# Reshaping a nanobody against an immunoglobulin C1-set domain

The nanobody covers a patch of β-sheet rich in aromatic and other hydrophobic side chains, bordered by polar residues from a helix and a loop. This surface belongs to the target, an immunoglobulin C1-set domain-containing protein from Boreoeutheria.

Target sequence: DKNLDADVSPKPTIFLPSIAETKLQKAGTYLCLLEKFFPDIIKIHWQEKKSNTILRSQEGNTMKTNDTYMKFSWLMVPEKSLDKEHRCIVRHENHKNGVDQEIIFPPIKTGMCLRISSVRTLL

Starting nanobody: QVQLVESGGGLVQPGRSLRLSCAASGYISYFPYMAWYRQAPGKQRELVASILLNILPIYADSVKGRFTISRDNGKNTVYLQMNSLKPEDTAVYYCNVNNSGYWGQGTQVTVSS

Predicted complex (target, then binder):
């Protein structure tokens, strides 16, 4: 039996691409981890901000963790897309009012500071 | 195209340990997701453990606490440390990368008295 007072909507954790990955692979991986939800039916998809296009992503199987479930999904993007905002969108029956949860992944700043600093110094 | 080479299997008694290795190579050489599957005779191939980057290991319930997945990012190599082996762990073990359709020949693990 479940605790009737427990919040069983998905609990998100986000992981942003590391500097090492972006430099070595010219790509970045966003990870959306959802935990402690019940029941196990959940849908995850990814979009760029201001786009209705669903991005191609991958996911693990839903796994049981104690009395609840966890699932994860990841999105690999090319380096040039890292300066854009991405969203992990989660549908689960225990979200309030049936509204999908949008988890925002901020843009990753790219380094261009040396050339810009040089221009500023001359001006 | 990806080539996958599994190794480290063998015949061991219950309660013993084995360490599996898998080397991944190919034209595309970036594998953020690596996983171990196994297939026993007459059964479907099933996920045993997976690891995303070096931050999210996931295990099947049947192996939690006994098996440990790890990887060496510099060599595109994934490992499976299998402790406290049981007869029901007997299977051909396969690795996979990036949820691809590519498979190697696997490595046989047999746990028998």
């Amino acid at each position: 039996d479940k605790n009737l007072d427990a919040d069983v909507s998905p609990k998100p954790t986000i992981f942003l691409p590391s500097i090492a990955e972006t430099k070595l692979q010219k790509a970045g991986t966003y990870l959306c981890l959802l935990e402690k939800f019940f029941p196990d039916i959940i849908k995850i998809h990814w979009q760029e901000k201001k786009s209705n296009t669903i991005l191609r992503s991958q996911e693990g199987n839903t796994m049981k963790t104690n009395d609840t479930y966890m699932k994860f999904s990841w999105l690999m993007v090319p380096e040039k897309s890292l300066d854009k905002e991405h969203r992990c969108i989660v549908r689960h029956e225990n979200h309030k009012n049936g509204v999908d949860q949008e988890i925002i992944f901020p843009p990753i700043k790219t380094g261009m500071c040396l050339r810009i600093s040089s221009v500023r110094t001359l001006l | 195209q990806v080539q996958l080479v599994e190794s480290g299997g063998g015949l061991v008694q219950p309660g013993r340990s084995l360490r599996l290795s898998c080397a991944a190579s190919g034209y595309i050489s970036y594998f953020p997701y690596m996983a171990w599957y196994r297939q026993a005779p007459g059964k479907q191939r099933e996920l045993v453990a997976s690891i995303l980057l070096n931050i999210l290991p996931i295990y099947a319930d049947s192996v939690k606490g006994r098996f440990t997945i790890s990887r060496d990012n510099g060599k595109n190599t994934v490992y499976l440390q299998m402790n406290s082996l049981k007869p029901e762990d007997t299977a051909v073990y396969y690795c996979n990368v990036n949820n691809s359709g590519y498979w190697g020949q696997g490595t046989q693990v047999t746990v028998s008295s």

Numbering runs sequentially along each chain and follows no antibody scheme. On the target, Leu31, Phe72, Trp74 and Met76 lie in the sheet, with Glu21, Gln25 and Gln58 at its rim. All three binding loops of the nanobody, CDR1 to CDR3, touch this site.

Each trial mutates the best design so far, called the template, and is compared with it. All structures and binding effects are computed rather than measured, and may be mistaken.

## Asn98 to Leu

Problem: Is Asn98 to Leu predicted to be good or bad for binding?

Solution: Very bad. In CDR3, Asn98 makes a backbone hydrogen bond to target Gln58, whereas the mutant has no reliable placement. Leucine offers the same backbone, so the polar side chain may help position the loop.

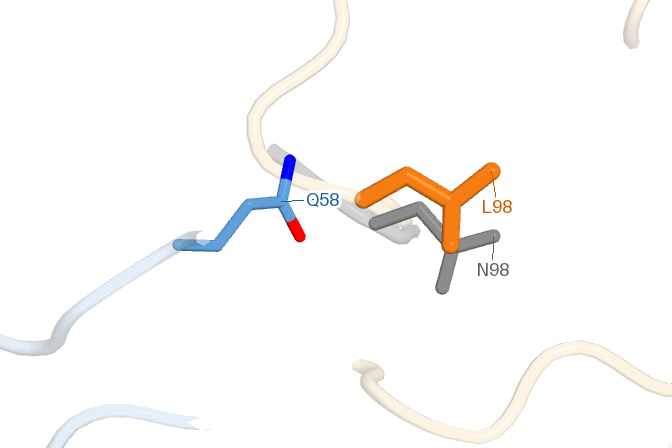
Asn98 to Leu is overlaid on the template pose near target Gln58, with the old side chain gray, the new one orange and the target blue. Here and below, any dashes link polar atoms that lie close in one sampled model; a bond that most other predictions lack is treated as absent in the text.

## Pro32 to Ile

Problem: What does Pro32 to Ile do to the modelled strength of the complex?

Solution: It weakens it greatly. Pro32 in CDR1 rests against target Met76, and with isoleucine no convincing binding arrangement emerges. Both are nonpolar, which suggests that proline's rigid ring matters for loop shape.

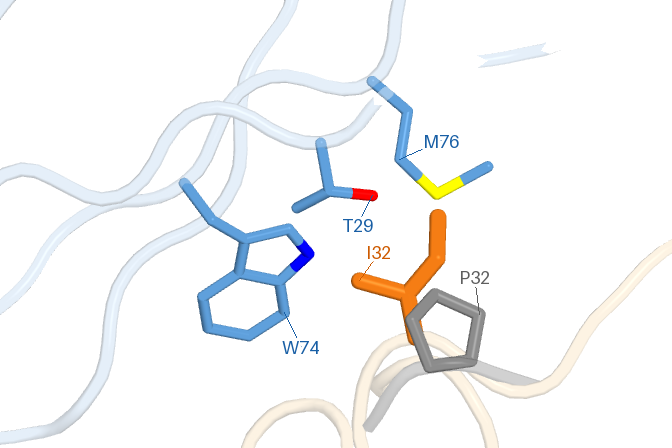
Pro32 to Ile is overlaid on the template pose beside target Thr29, Trp74 and Met76.

## Leu53 to Ser

Problem: Which direction does predicted binding move with Leu53 to Ser?

Solution: Sharply downward. Leu53 in CDR2 touches target Thr29, and the mutant's position is uncertain. Small, polar serine probably lacks the bulk to support this part of the interface.

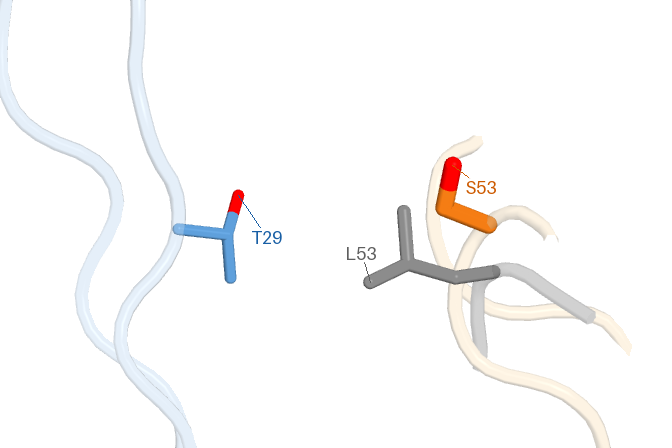
Leu53 to Ser appears beside target Thr29.

## Tyr33 to Asp

Problem: Should we expect Tyr33 to Asp to be good or bad for binding?

Solution: Very bad. Tyr33 in CDR1 lies against target Phe72 and Trp74, while the aspartate variant cannot be placed with confidence. The likely cost is a lost aromatic ring and a new charge against a hydrophobic surface.

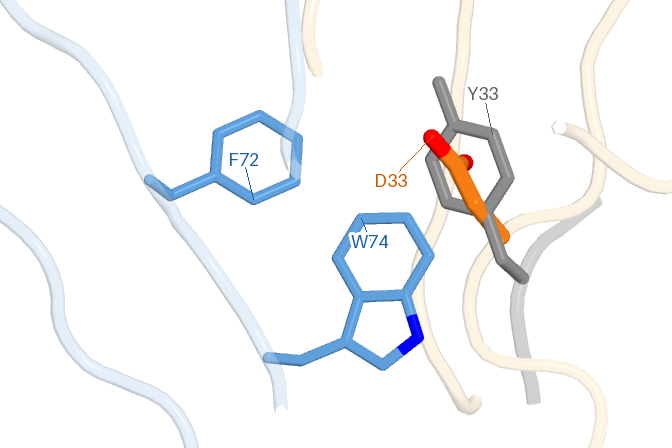
Tyr33 to Asp is overlaid on the template pose by target Phe72 and Trp74.

## Leu53 to Tyr

Problem: How does Leu53 to Tyr affect the computed strength of the complex?

Solution: It weakens it severely. The binder's contact with target Thr29 gives way to an uncertain pose. Tyrosine may be too large where serine seems too small.

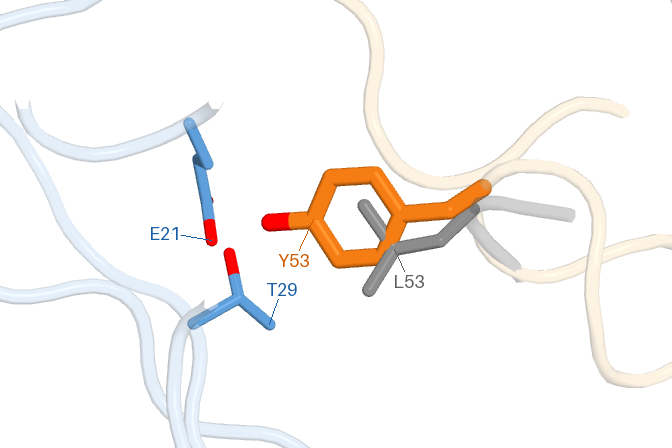
Leu53 to Tyr is overlaid on the template pose near target Glu21 and Thr29.

## Leu53 to Ile

Problem: Which way does modelled binding go with Leu53 to Ile?

Solution: Far downward. The nanobody adopts a different pose, with its Ile53 against target Leu31, Phe72 and Trp74 instead of Thr29. Isoleucine matches leucine in size but branches nearer the backbone, so shape appears to matter here too.

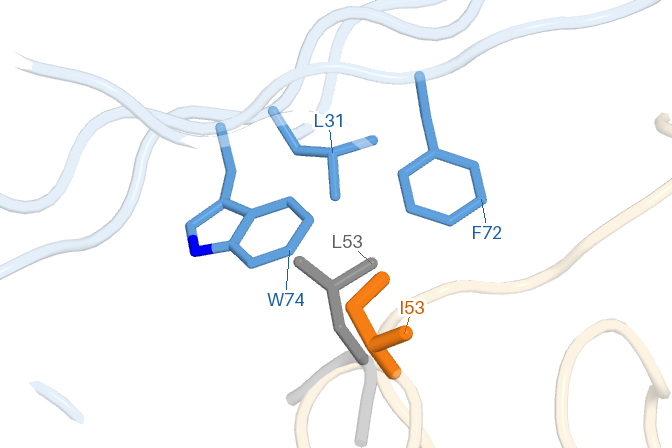
Leu53 to Ile appears with target Leu31, Phe72 and Trp74, the template overlaid on the new pose.

## Pro57 to Arg

Problem: Is Pro57 to Arg good or bad for predicted binding?

Solution: Good, and the mutant becomes the template. Neither residue at this CDR2 position touches the target steadily, and binder Ile55 loses its contact with target Leu31. The contacts do not explain the gain, though removing proline may let the backbone relax.

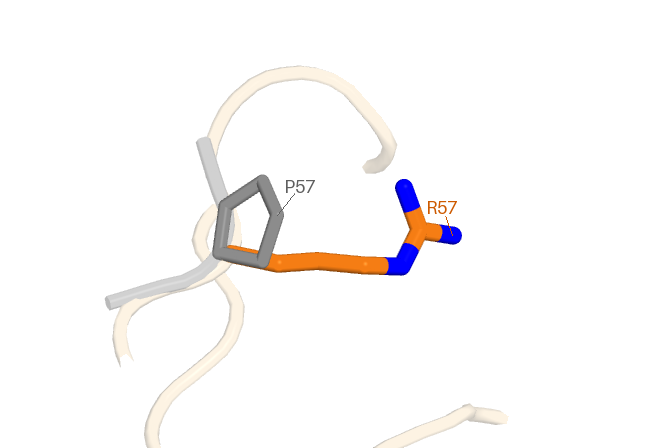
Pro57 to Arg is shown with no target residue close enough to draw.

## Leu56 to Tyr

Problem: What is Leu56 to Tyr expected to do to the strength of the complex?

Solution: Weaken it greatly. Leu56 in CDR2 rests on target Phe72, whereas tyrosine meets target Leu33 and Glu35, hydrogen bonding to the latter. The pose shifts: binder Pro32 and Asn98 gain contact with target Trp74, while binder Pro32, Leu52 and Leu53 part from target Met76, Trp74 and Thr29, respectively. The new bond apparently cannot repay this disturbance.

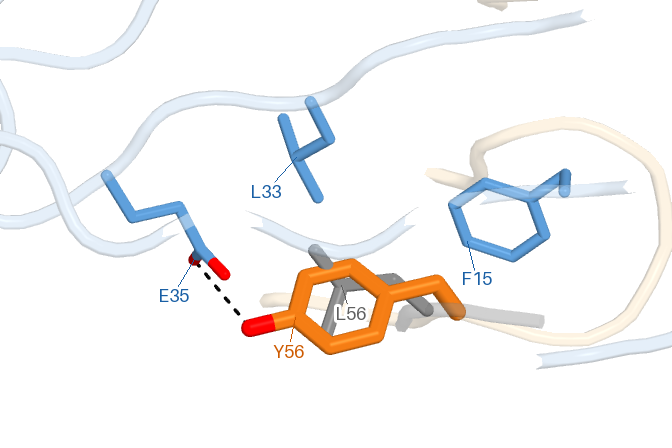
Leu56 to Tyr appears with target Phe15, Leu33 and Glu35, the template overlaid on the new pose.

## Ile28 to Leu and Leu52 to Phe

Problem: Which direction does computed binding move with Ile28 to Leu plus Leu52 to Phe?

Solution: Upward, and both join Arg57 in the template. In CDR1, Leu28 grazes target Met76, where isoleucine has no steady partner. In CDR2, Phe52 keeps leucine's contacts with target Leu31 and Trp74 and exchanges Phe72 for Thr29.

Binder Pro32 also takes over from Leu53 against target Thr29. Binder Gly74 gains a backbone hydrogen bond to target Gln25, and binder Asn98 now bonds to target Gln58 through its side chain instead of its backbone. The aromatic ring may cover the sheet better, but neither mutation can be credited alone.

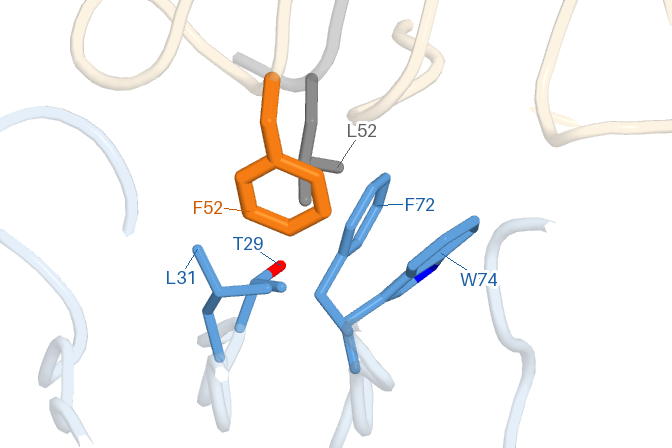
Leu52 to Phe appears among target Thr29, Leu31, Phe72 and Trp74.

## Ser29 to Asp and Leu56 to Ile

Problem: Are Ser29 to Asp and Leu56 to Ile together predicted to be good or bad for binding?

Solution: Very bad. Ser29 in CDR1 hydrogen bonds to target Gln25, while aspartate finds no lasting partner. Binder Leu56 only brushes target Leu31 and Leu33, and isoleucine settles against Phe15 and Leu31. Binder Pro32 loses target Thr29 and Met76, and binder Gly74 loses its bond to Gln25. Either mutation, or both, could be responsible.

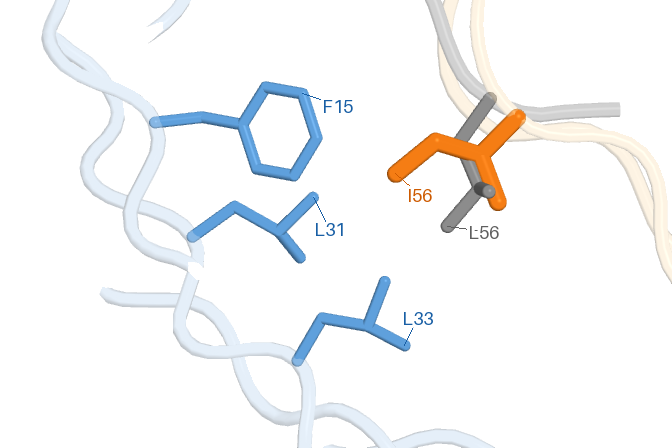
Leu56 to Ile appears beside target Phe15, Leu31 and Leu33.

## Ile58 to Leu

Problem: What does Ile58 to Leu do to the predicted strength of the complex?

Solution: It weakens it. Both CDR2 side chains touch target Met63, Met70 and Phe72. Elsewhere, binder Leu28 settles onto target Met76 and binder Gly74 releases target Gln25. The contacts give no clear cause, although isoleucine's branching may fit this hydrophobic cluster better.

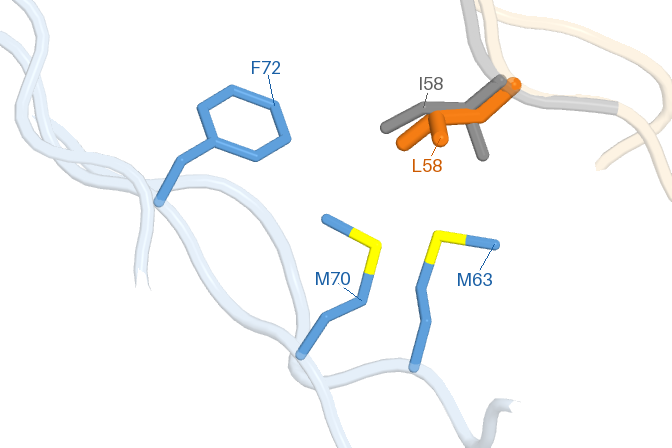
Ile58 to Leu appears with target Met63, Met70 and Phe72.

## Tyr27 to Ile and Leu28 to Phe

Problem: Where does modelled binding go with Tyr27 to Ile plus Leu28 to Phe?

Solution: Downward. In CDR1, Tyr27 lightly touches target Gln58 and Leu28 grazes target Met76, but neither replacement holds a contact. Binder Pro32 leaves target Thr29, and binder Gly74 and Asn98 lose their hydrogen bonds to target Gln25 and Gln58. The original pair may help position other residues.

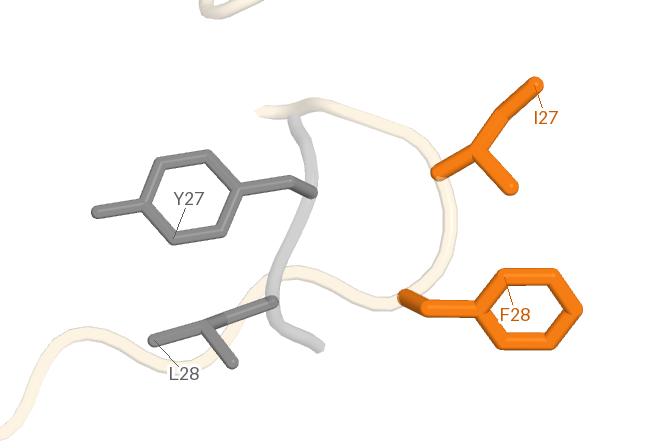
Tyr27 to Ile and Leu28 to Phe are shown with the template overlaid on the new pose and no target residue within drawing range.

## Phe31 to Tyr

Problem: Is Phe31 to Tyr good or bad for computed binding?

Solution: Neither, so the template keeps Phe31. Neither ring at this CDR1 position engages the target steadily, which may be why an added hydroxyl makes little difference.

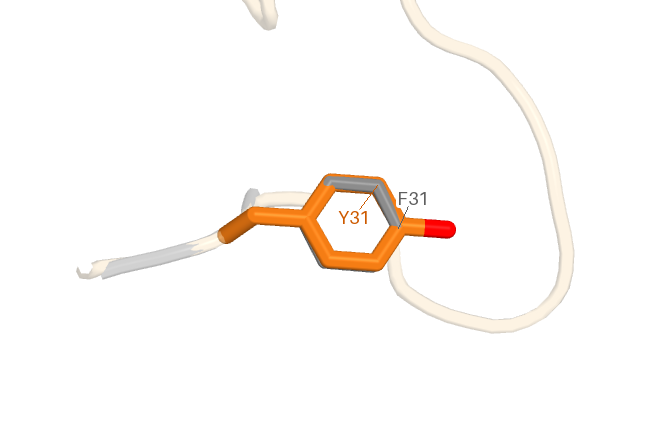
Phe31 to Tyr is shown with no target residue near enough to include.

## Tyr27 to Asn

Problem: How does Tyr27 to Asn change the modelled strength of the complex?

Solution: It weakens it greatly. The light touch on target Gln58 disappears. Binder Tyr37 gains a hydrogen bond to target Asn61, but binder Pro32, Gly74 and Asn98 suffer the same losses as in the double mutant containing Ile27. This suggests that the tyrosine ring supports the surrounding loops.

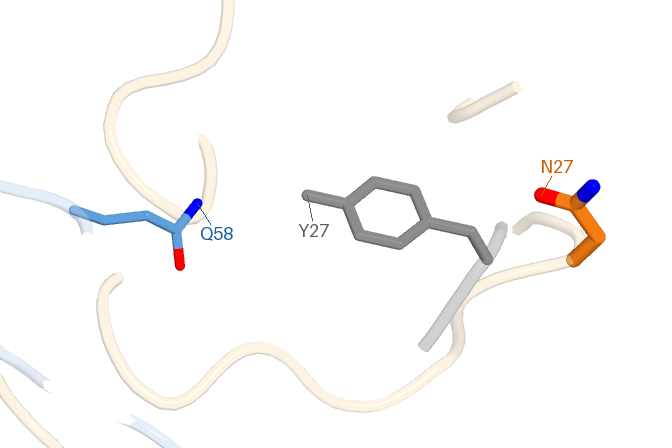
Tyr27 to Asn appears near target Gln58.

## Ile55 to Met

Problem: Which direction is binding expected to move with Ile55 to Met?

Solution: Steeply downward. Both CDR2 residues lie against target Phe15, while binder Leu28 gains packing with target Met76 and binder Gly74 loses its bond to target Gln25. These changes hardly explain so large a drop. Flexible methionine may brace the loop less well.

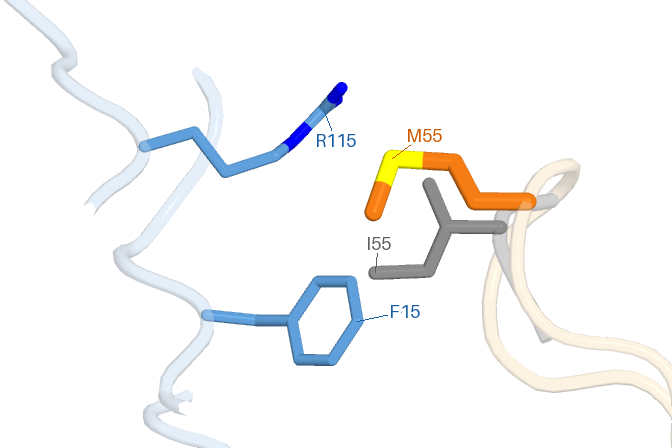
Ile55 to Met appears with target Phe15 and Arg115.

## Ser29 to Asn

Problem: Is Ser29 to Asn good or bad for modelled binding?

Solution: Bad. Serine's hydrogen bond to target Gln25 disappears, as does that of binder Gly74. Binder Pro32 leaves target Thr29, binder Asn98 reverts to a backbone bond with target Gln58, and binder Leu56 gains packing with target Leu31. Serine's short reach probably suits this spot better.

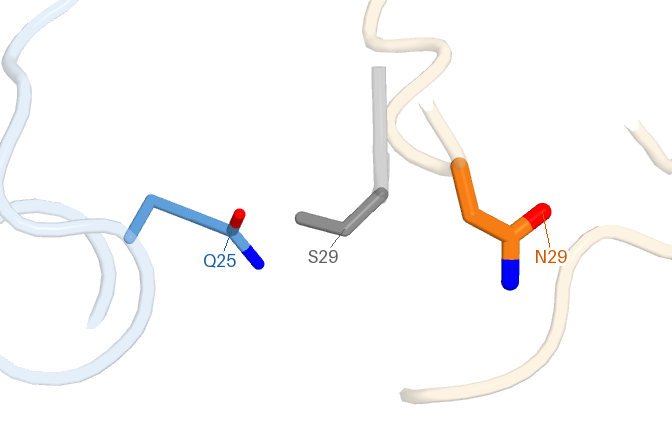
Ser29 to Asn appears beside target Gln25.

## Ser29 to Asn and Asn98 to Met

Problem: What do Ser29 to Asn and Asn98 to Met do to the computed strength of the complex?

Solution: They weaken it severely. Here binder Asn29 makes backbone-mediated hydrogen bonds with target Leu24 and Gln25, and its CDR1 neighbours repack. Binder Met98 has only a backbone bond to target Gln58, losing asparagine's side-chain bond and its packing against Gln58 and Trp74. Binder Asn99 also loses its bond to target Asn61. Since Ser29 to Asn alone costs less, methionine probably adds to the damage.

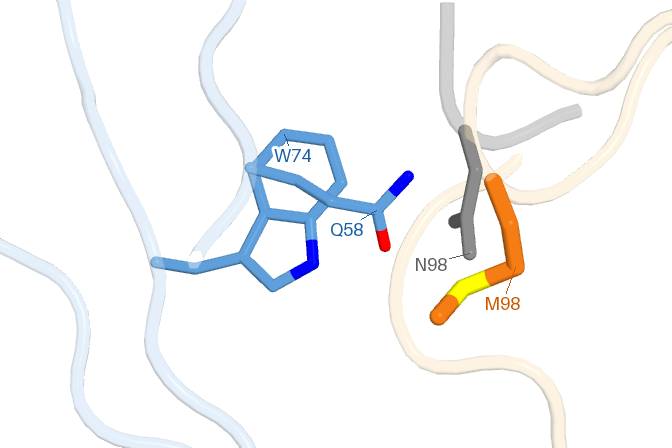
Asn98 to Met appears with target Gln58 and Trp74.

## Asn54 to Asp

Problem: Which way does predicted binding move with Asn54 to Asp?

Solution: Upward, and Asp54 enters the template. Asn54 in CDR2 has no steady partner, and aspartate just grazes target Val119. Its negative charge might suit the target's arginine-bearing C-terminal stretch, but no salt bridge is seen. Binder Gly74 loses its bond to target Gln25 here too, so that bond appears dispensable.

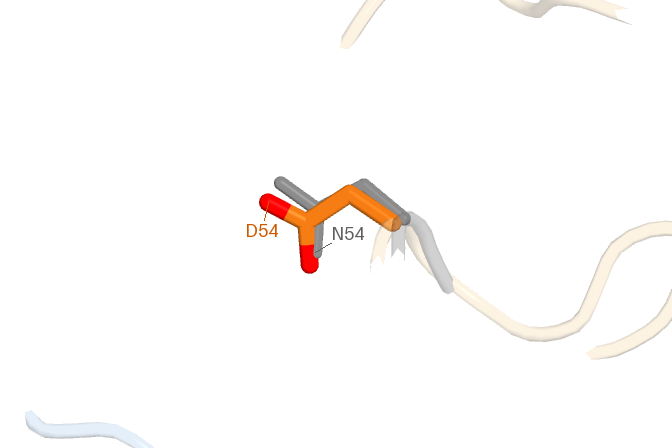
Asn54 to Asp is shown with no target residue close enough to draw.

## Ser29 to Ala and Leu56 to Glu

Problem: Is Ser29 to Ala plus Leu56 to Glu expected to be good or bad for binding?

Solution: Very bad. In the template, Ser29 bonds to target Gln25 and Leu56 now lies against target Arg120 and Leu122. The mutant has no dependable pose. Removing a bonding hydroxyl and charging a hydrophobic position could each hurt, and this trial cannot separate them.

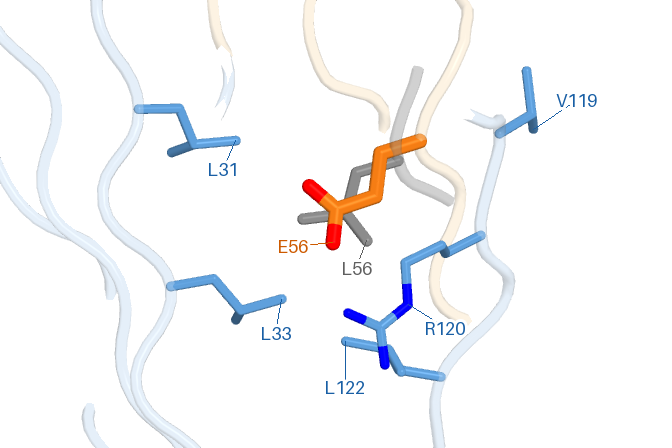
Leu56 to Glu is overlaid on the template pose near target Leu31, Leu33, Val119, Arg120 and Leu122.

## The resulting design

The best design carries Ile28 to Leu, Leu52 to Phe, Asn54 to Asp and Pro57 to Arg. It is predicted to bind far better than the starting nanobody, with a confidently modelled interface.

Final sequence: QVQLVESGGGLVQPGRSLRLSCAASGYLSYFPYMAWYRQAPGKQRELVASIFLDILRIYADSVKGRFTISRDNGKNTVYLQMNSLKPEDTAVYYCNVNNSGYWGQGTQVTVSS

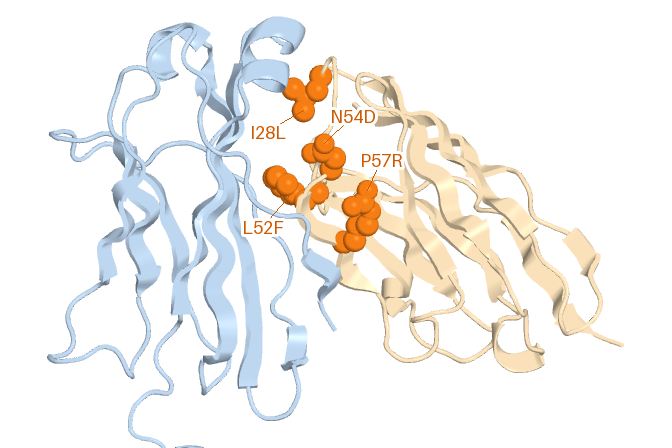
The whole final complex shows the target in pale blue and the binder in pale orange, with the mutated side chains as orange spheres.

## What this target wants from a binder

Over the target's sheet, the predictions favor closely fitted nonpolar and aromatic side chains. Binder Pro32, Tyr33 and Phe52 cover the area around target Trp74, with Phe52 tested only alongside Leu28. Binder Ile55 meets target Phe15, and binder Ile58 meets target Met63, Met70 and Phe72. Leucine is preferred at binder positions 53 and 56.

At the rim, they favor polar groups with suitable reach. Binder Ser29 bonds to target Gln25 and binder Asn98 to target Gln58. Binder Tyr30 and Asn99 add hydrogen bonds but are untested, and Tyr27 seems to give indirect support.

They also favor Asp54 and Arg57 in CDR2. In the final model, binder Ile55 and Arg57 pair backbone to backbone with the target's C-terminal stretch at Arg120 and Leu122. Proline, lacking an amide hydrogen, would probably limit such pairing.

The predictions argue against charge on the hydrophobic patch, tyrosine at binder positions 53 or 56, hydrophobic replacements for Asn98 and loss of the Pro32 ring. Even exchanging leucine and isoleucine can lower predicted affinity, so shape deserves as much attention as chemistry.